# Mutational analysis of a minibinder against a Bacillota flavodoxin

The chosen site on this Bacillota flavodoxin posed a mixed chemical problem. Much of it consisted of loops, where large aromatic side chains lay beside polar residues and exposed backbone. A binder had to cover those rings without leaving the neighbouring polar groups short of hydrogen-bond partners.

Target sequence: MHGKMLIAYFSASPSRRTEQVAHRIADVIGADLYEIVPAVPYTQDDLNWNDEKSRTSTEMRDPNSRPALGGAPIDLAPYNVIFVGFPIWWYVAPHIINTFLESHDLTGKIIVPFVTSGGSSMGQTTVHLRPSAEGALMKEGRRFEMGETPMAINSWIAALGI

Starting binder, a helical design of 75 residues: EEEEEEEELSEEELKYMYALRFEIALFIRDKLKSAENEEDRAKILAEAKEKFPEISDRIAEEIFDFMVHMYEENQ

The predicted pose of the binder on its target:
């Protein structure tokens, strides 16, 4: 039995990599889409990883930082499976994702992270996200390339057993 | 080729590892600015492992790979 599926994503870079992957997955599996939007948009200076005092570097150095959400509220009650997409910042998930997860009751839901990093792994994204999703079953998730085919996406979804 | 077993980390262990991953990533980033070839990069990884012995080799290698890709994406 399948409940509704949602793809919630945060995309910060000008290339919109995470947004593009999220739309491709949604098209393949018929999921609803939701953009996780910060209350204060990230500027190019904010995204400068070479500046350890930039907003993103400062946020990611502090394990307790929680950037505020700014987009339209969403009711997650209809969704049994929520895919959560984001870029990897400093080896973990951007803390806006922790804000999103912590703002909802996720009891009994399946959470499936996906990342659009240029690296080869998920980093420690799942490890540091799991405390923000108490009561949910968080899958290990997956890293996506930009050129993933519908067949590859379907194979991944089938392997999840959802 | 023993896989590092996934352990449930205490809250204090998670905070400690969180801080360390930022520090080793910062160390690698600063060194990558002057690396000219693969031999330089291999030396950076070896230095990172020595400086941060609390971090397993597998995690150090993953952070290194991530930082190399992030560096290349921003050139």
């Amino acid at each position: 039995m399948h409940g509704k599926m949602l793809i919630a994503y945060f995309s910060a870079s000008p290339s919109r990599r995470t947004e593009q992957v999220a739309h491709r997955i949604a098209d393949v599996i018929g999921a609803d889409l939701y953009e996780i939007v910060p209350a204060v948009p990230y500027t190019q200076d904010d995204l400068n990883w070479n500046d350890e005092k930039s907003r993103t570097s400062t946020e990611m150095r502090d394990p307790n930082s929680r950037p505020a959400l700014g987009g339209a509220p969403i009711d997650l009650a209809p969704y049994n499976v929520i895919f959560v997409g984001f870029p990897i910042w400093w080896y973990v998930a951007p803390h806006i994702i922790n804000t999103f997860l912590e703002s909802h009751d996720l009891t009994g839901k399946i959470i499936v992270p996906f990342v659009t990093s240029g690296g080869s792994s998920m980093g420690q994204t799942t490890v540091h996200l799991r405390p923000s999703a108490e009561g949910a079953l968080m899958k290990e998730g997956r890293r996506f390339e930009m050129g993933e085919t519908p067949m590859a996406i379907n194979s991944w979804i089938a392997a999840l057993g959802i | 080729e023993e896989e590092e077993e996934e352990e449930e980390l205490s809250e204090e262990e998670l905070k400690y590892m969180y801080a360390l991953r930022f520090e080793i990533a910062l160390f690698i980033r600063d060194k990558l600015k002057s690396a000219e070839n693969e031999e330089d990069r291999a030396k950076i990884l070896a230095e990172a492992k020595e400086k941060f012995p609390e971090i397993s080799d597998r995690i150090a290698e993953e952070i290194f790979d991530f930082m190399v890709h992030m560096y290349e994406e921003n050139q």

All structures and effects were derived from computation, not from experiment. Each step mutated the best binder so far, the incumbent, and was compared with it.

## 1. p.Tyr18Gln

With p.Tyr18Gln, predicted affinity was lower. In the binder's first helix, Tyr18 had lain against target Met60, Pro63, Val92 and His128, and had hydrogen-bonded to His95 and the Met60 backbone. Glutamine kept Pro63 and His128 and made a main-chain bond to target Tyr91, but lost the rest. Binder Arg21 also lost backbone bonds, while Lys15 gained contacts. The shorter side chain probably reached too little of this patch, and the starting design remained the incumbent.

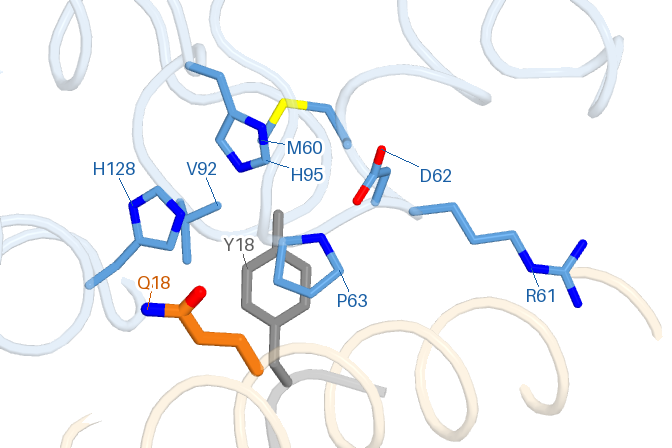
Close-up of p.Tyr18Gln near target Met60, Pro63, Val92, His95 and His128, with the old side chain gray, the new one orange and target residues blue. Only one of the repeated predictions is pictured each time, with dashes for its possible hydrogen bonds; some don't hold up in repeat predictions, and the text doesn't count them.

## 2. p.Glu62Leu

The p.Glu62Leu variant was expected to be a much weaker binder. Glu62, in the third helix, had rested on target Tyr91 and hydrogen-bonded to it. Leucine offered no polar group for that bond, which may have mattered, but the mutant could not be placed reliably on the target, so its contacts were unknown. Glutamate stayed.

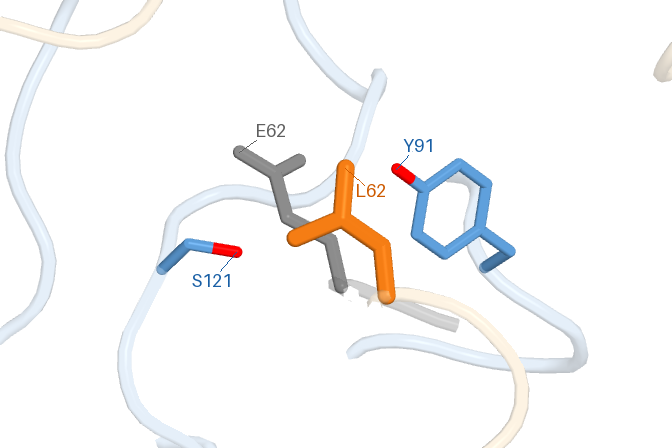
The p.Glu62Leu site with target Tyr91 and Ser121.

## 3. p.Arg29Lys + p.Glu62Asp

Combining p.Arg29Lys + p.Glu62Asp gave a better predicted binder. Like arginine, Lys29 lay against target Trp49 and Asn50 and bonded to the Asn50 backbone; it gave up the Trp49 backbone bond but added contact with Trp90. Asp62 preserved the interactions with target Tyr91 and added a hydrogen bond to Ser121, suggesting that a shorter carboxylate side chain suited these hydroxyl-bearing neighbours. Binder Glu7 also formed a salt bridge with target Arg130. Neither mutation could be credited separately, and both entered the incumbent.

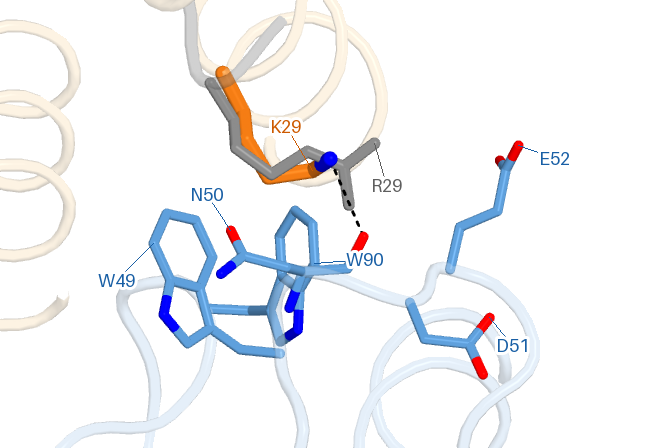
The p.Arg29Lys mutation beside target Trp49, Asn50 and Trp90.

## 4. p.Glu3Leu + p.Leu14Pro

After p.Glu3Leu + p.Leu14Pro, predicted affinity was essentially unchanged. Leu3, in a loop near the binder's N terminus, lost the glutamate's salt bridge to target Arg130. Leu14 had only grazed target His128 and Pro131, and proline made no lasting contact. Both positions appeared peripheral, and the pair was not retained.

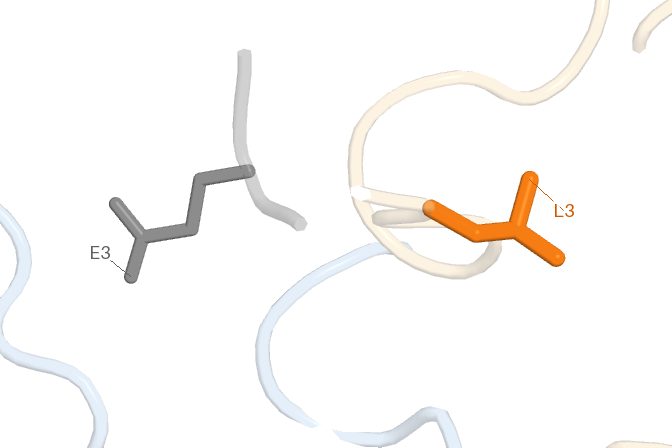
The p.Glu3Leu site, with the old binder laid onto the new pose and no target residue near enough to draw.

## 5. p.Ile63Thr

The mutation p.Ile63Thr produced a much poorer predicted binder. Ile63, in the third helix, had packed against target Tyr91, which the smaller, more polar threonine hardly reached. Binder Arg21 traded its backbone bonds for one to target His128, and the Glu7 salt bridge disappeared. Hydrophobic bulk here probably helped to seat the binder against Tyr91, and isoleucine was kept.

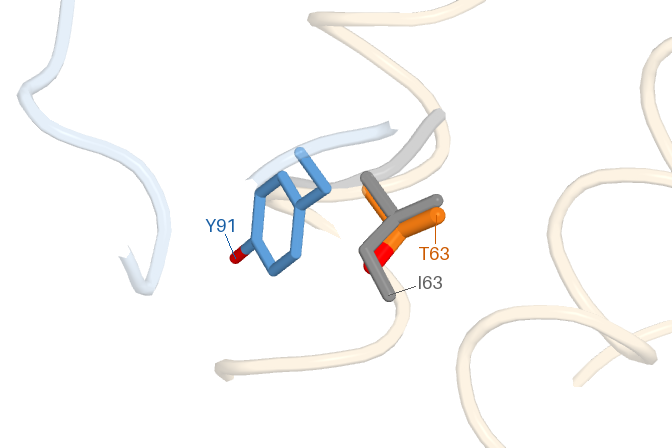
The p.Ile63Thr mutation next to target Tyr91.

## 6. p.Phe66Met

Predicted affinity was far lower with p.Phe66Met. From the third helix, Phe66 had contacted target Ile88, Trp90 and Tyr91. Methionine kept Ile88 and Tyr91 but touched Gly123 in place of Trp90, and polar contacts from binder Glu7, Arg21 and Lys29 were lost. A flexible chain seemed a poor substitute for a flat ring among these aromatic residues. The incumbent stood.

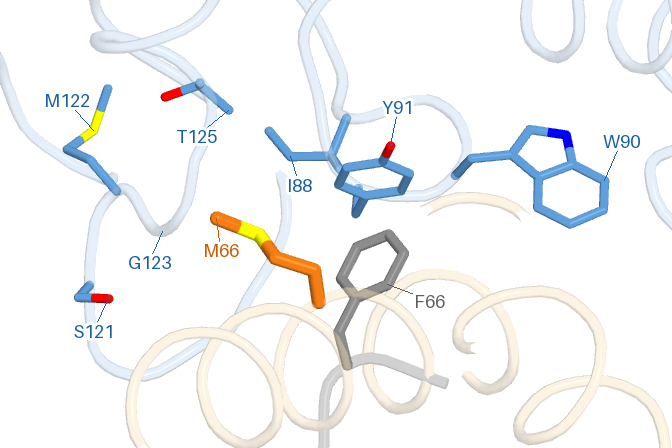
The p.Phe66Met mutation among target Ile88, Trp90, Tyr91 and Gly123.

## 7. p.Lys15Gln

The p.Lys15Gln variant was a comparable predicted binder. Lys15, in the first helix, had brushed target Asn64, whereas glutamine leaned on Pro63. The salt bridge from binder Glu7 to target Arg130 vanished again, so its loss was unlikely to explain the preceding declines. Lysine remained.

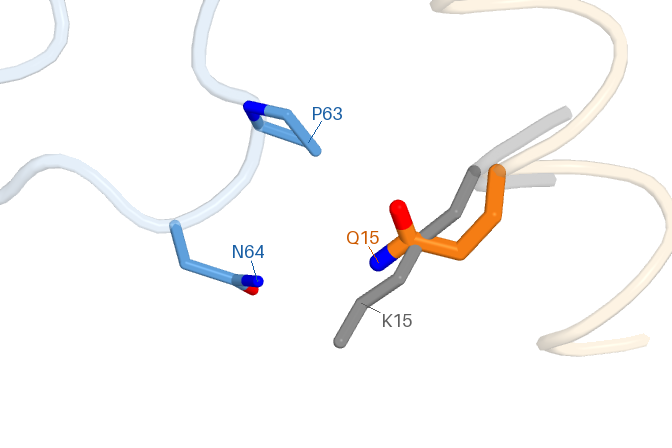
The p.Lys15Gln mutation near target Pro63 and Asn64.

## 8. p.Phe66Tyr

With p.Phe66Tyr, the design was expected to be a stronger binder. Tyrosine preserved the ring's contacts with target Ile88, Trp90 and Tyr91 and added hydrogen bonds to the backbone of Ile88 and Trp90. Its hydroxyl plausibly satisfied polar groups in the loop that phenylalanine could not. Farther along the helix, binder Tyr71 regained contact with target Trp49, and the main chain of Asn74 bonded to target Asn50. This variant became the incumbent.

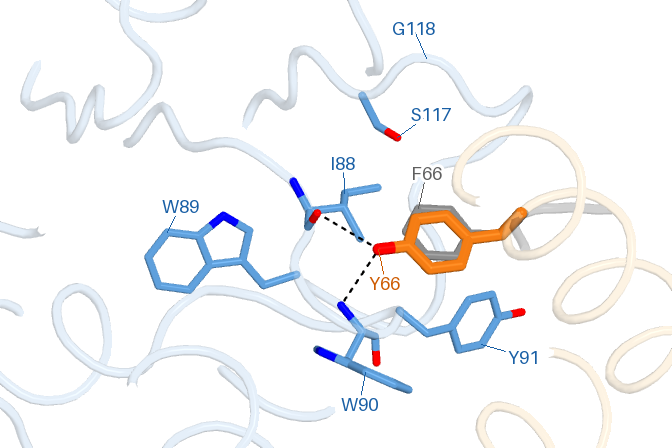
The p.Phe66Tyr mutation against target Ile88, Trp90 and Tyr91.

## 9. p.Met17Gln + p.Glu23Asp

The pair p.Met17Gln + p.Glu23Asp left predicted affinity about where it was. In the first helix, Met17 had made only glancing contact with target Gln124, and Glu23 had formed a salt bridge with target Arg61. Neither replacement engaged the target consistently, although binder Lys29 gained a bond to the target's Trp49 backbone. The salt bridge appeared dispensable, perhaps because water competed for its charges. Neither mutation was adopted.

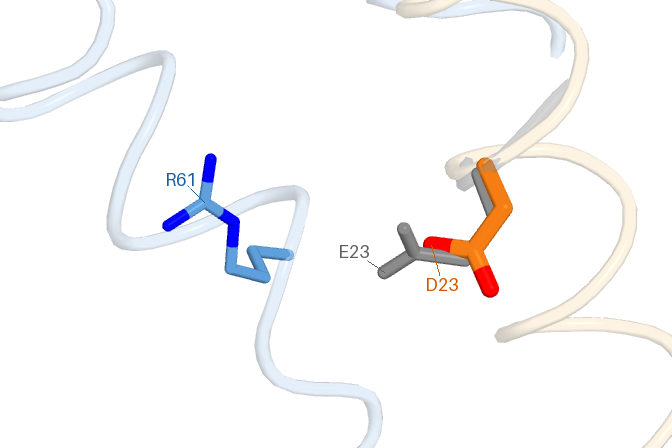
The p.Glu23Asp mutation with target Arg61.

## 10. p.Phe22Met + p.Tyr71Gly

A much weaker binder was expected from p.Phe22Met + p.Tyr71Gly. Phe22 had lain against target Met60, Arg61 and Trp90, and methionine no longer touched Met60. Gly71 removed a ring from target Trp49 and may also have loosened the third helix, since glycine favors helices poorly. New contacts with target Trp90 from binder Leu26, Met67 and Met70 evidently did not compensate. The effects could not be separated, and both aromatic residues were kept.

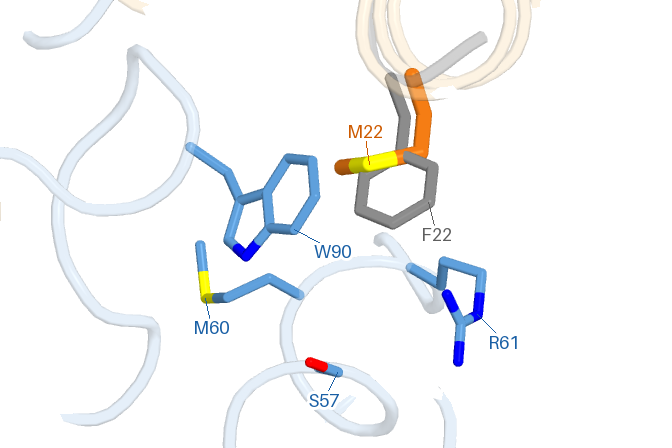
The p.Phe22Met mutation near target Met60, Arg61 and Trp90.

## 11. p.Arg21Tyr

Predicted affinity was similar after p.Arg21Tyr. Arg21, in the first helix, had bonded to the backbone of target Met60 and Trp90 while resting on Tyr91 and Val92. Tyrosine made no such bonds and lay against Tyr91 and Gln124. Either ring packing offset the loss or the arginine's bonds had contributed little. The incumbent was unchanged.

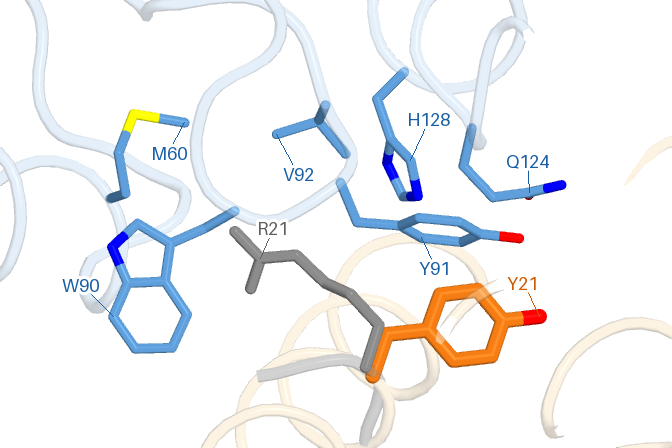
The p.Arg21Tyr mutation among target Met60, Trp90, Tyr91, Val92 and Gln124.

## 12. p.Leu14Met + p.Ala25Ile

Introducing p.Leu14Met + p.Ala25Ile yielded a poorer predicted binder. Met14 lost the contact that leucine made with target His128 in this incumbent. Ile25 touched target Trp90, as alanine had, without finding another partner, and binder Arg21, Tyr71 and Asn74 lost contacts. Position 14 had tolerated proline, so the branched side chain at 25 was the likelier cause, though it was not tested alone. The pair was dropped.

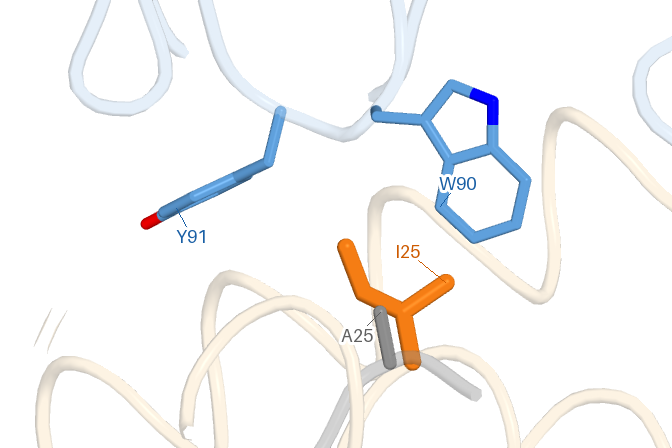
The p.Ala25Ile mutation beside target Trp90 and Tyr91.

## 13. p.Ala25Phe + p.Asp62Asn

For p.Ala25Phe + p.Asp62Asn, predicted affinity was markedly lower. Phe25 extended the contact from target Trp90 to Tyr91. Asn62 still touched Tyr91 but lacked the aspartate's hydrogen bonds to it and to Ser121, and binder Tyr71 and Asn74 left target Trp49. A need for a carboxylate at 62 would fit both this result and step 2, although crowding by the new ring was also possible. Neither mutation was carried forward.

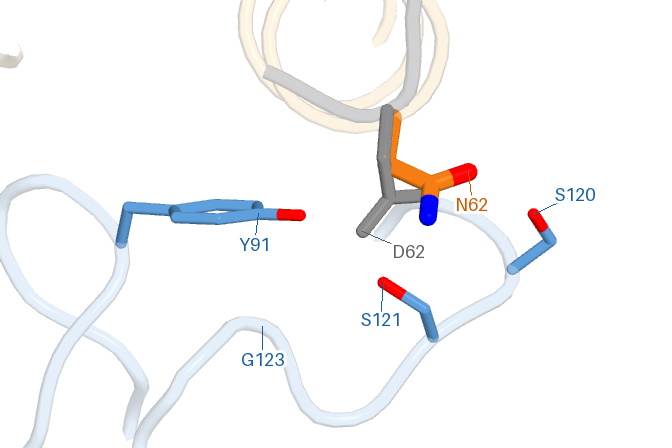
The p.Asp62Asn mutation near target Tyr91 and Ser121.

## 14. p.Tyr66Asn + p.Glu73Gly

The p.Tyr66Asn + p.Glu73Gly variant was a far poorer predicted binder. Asn66 touched only target Tyr91, giving up all of the tyrosine's interactions with Ile88 and Trp90. Binder Met67 and Tyr71 also lost target Trp49. Position 73 had no stable contact before or after, though glycine could have weakened the helix. Together with step 6, the result pointed to a need for a ring at 66, and the incumbent was retained.

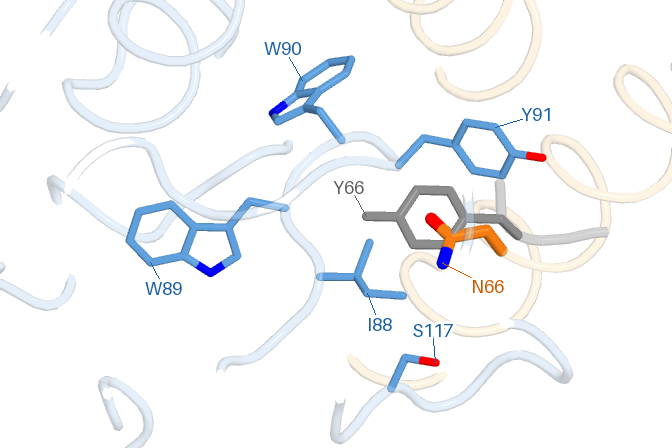
The p.Tyr66Asn mutation with target Ile88, Trp90 and Tyr91.

## 15. p.Leu14Ile + p.Phe22His

Little changed in predicted affinity with p.Leu14Ile + p.Phe22His. Ile14 only skimmed target His128, on which leucine had rested, and Pro131. His22 kept target Arg61 and Trp90 but lost Met60, and the salt bridge from binder Glu23 broke. The same losses had occurred in step 10, so that decline more probably arose from Gly71 or from the absence of a ring at 22. The pair was not kept.

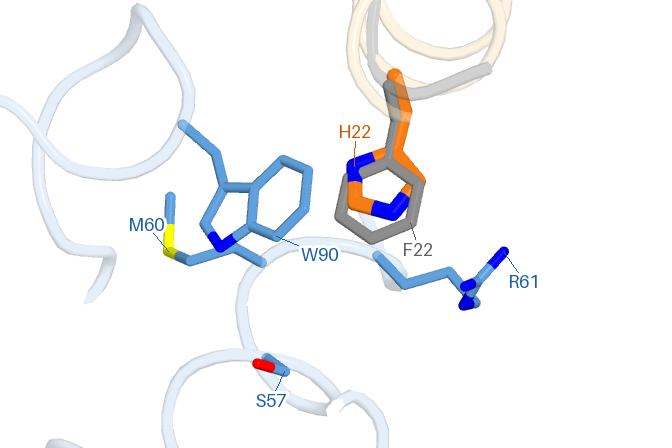
The p.Phe22His mutation near target Met60, Arg61 and Trp90.

## 16. p.Ala25Ser + p.His69Ile

The design carrying p.Ala25Ser + p.His69Ile was expected to bind about as strongly as the incumbent. Ser25 touched target Trp90 as alanine had. In the third helix, Ile69 replaced histidine against target Gly118 and Gly119 and also reached Ser120. This glycine-rich loop seemed to accept either side chain, and the added contacts brought no predicted benefit. The incumbent stayed.

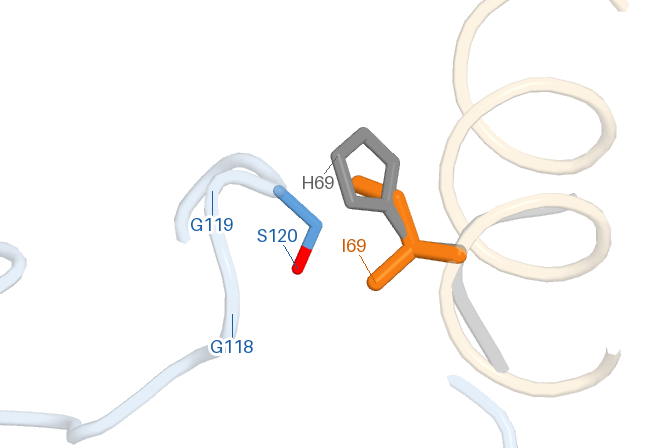
The p.His69Ile mutation against target Gly118, Gly119 and Ser120.

## 17. p.Arg21Glu + p.Ala25Gln

Predicted affinity was higher with p.Arg21Glu + p.Ala25Gln. Glu21 abandoned the arginine's contacts and hydrogen-bonded to target Gln124 and His128. Gln25 kept the alanine's contact with target Trp90 and bonded to its backbone, taking over a role of Arg21. Unlike isoleucine or phenylalanine, glutamine offered a flexible chain with a polar tip, which may have suited this loop. Binder Tyr66 also shifted a backbone bond from target Ile88 to Tyr91. The mutations may have cooperated, but neither was isolated, and both joined the incumbent.

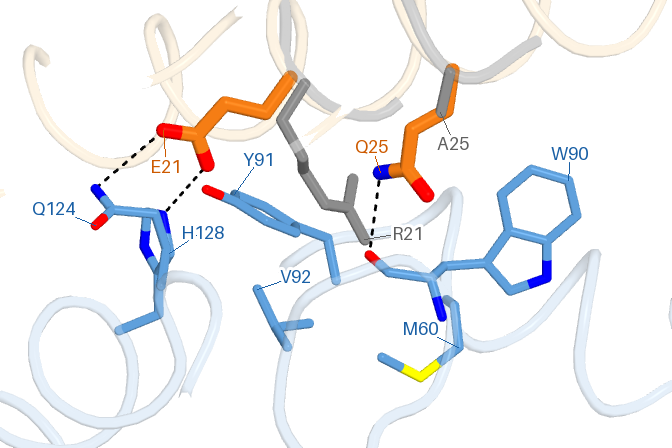
The p.Arg21Glu + p.Ala25Gln pair with target Trp90, Gln124 and His128.

## 18. p.Tyr18Lys

The p.Tyr18Lys variant was an equivalent predicted binder. Lysine lost target Met60 but lay along Pro63, Val92, His95 and His128 and kept the hydrogen bond to His95. Binder Glu21 lost its bond to target Gln124. Since glutamine had missed Val92 and His95 in step 1, reach and a polar tip appeared more important here than aromaticity. Tyrosine was retained.

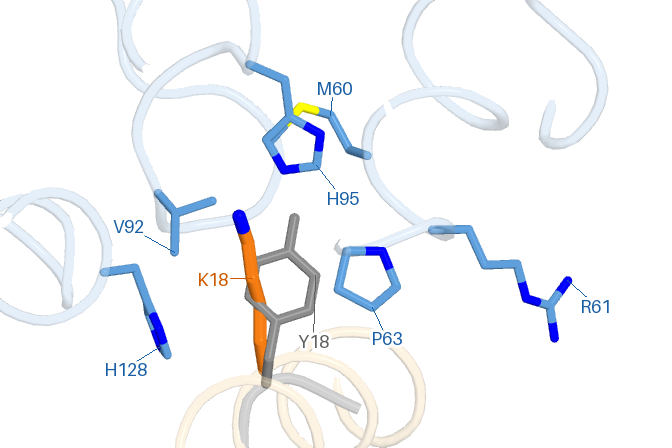
The p.Tyr18Lys mutation among target Pro63, Val92, His95 and His128.

## Final design and requirements of the site

The best design came from step 17 and carried p.Arg21Glu + p.Ala25Gln + p.Arg29Lys + p.Glu62Asp + p.Phe66Tyr. It was expected to be a much stronger binder than the starting design, and its interface was modelled with confidence.

Final binder sequence: EEEEEEEELSEEELKYMYALEFEIQLFIKDKLKSAENEEDRAKILAEAKEKFPEISDRIAEDIFDYMVHMYEENQ

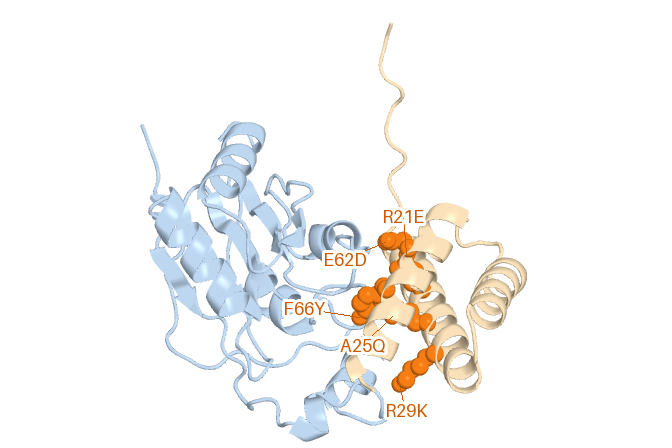
The final complex, with the target pale blue, the binder pale orange and side chains that differ from the start shown as orange spheres.

The predictions favored a binder built around the target loop from Ile88 to Tyr91. Binder position 66 did best with an aromatic ring whose hydroxyl could bond to the loop backbone. Position 63 appeared to need hydrophobic bulk against target Tyr91, and position 62 a carboxylate, with aspartate also reaching target Ser121. In the first helix, the predictions favored a long, polar-tipped side chain at 18 and a ring at 22. Glu21 with Gln25 was preferred as a pair, as was Lys29 with Asp62. Binder Lys29, Met67, Met70, Tyr71 and Asn74 covered target Trp49.

The predictions disfavored losing the ring at 66, the charge at 62 or the bulk at 63, and placing glutamine at 18. Bulky hydrophobic residues at 25 and glycine in the third helix also accompanied lower predicted affinity, though only in paired mutations. Peripheral salt bridges to target Arg61 and Arg130 appeared to matter much less than covering the aromatic loop and satisfying its polar groups.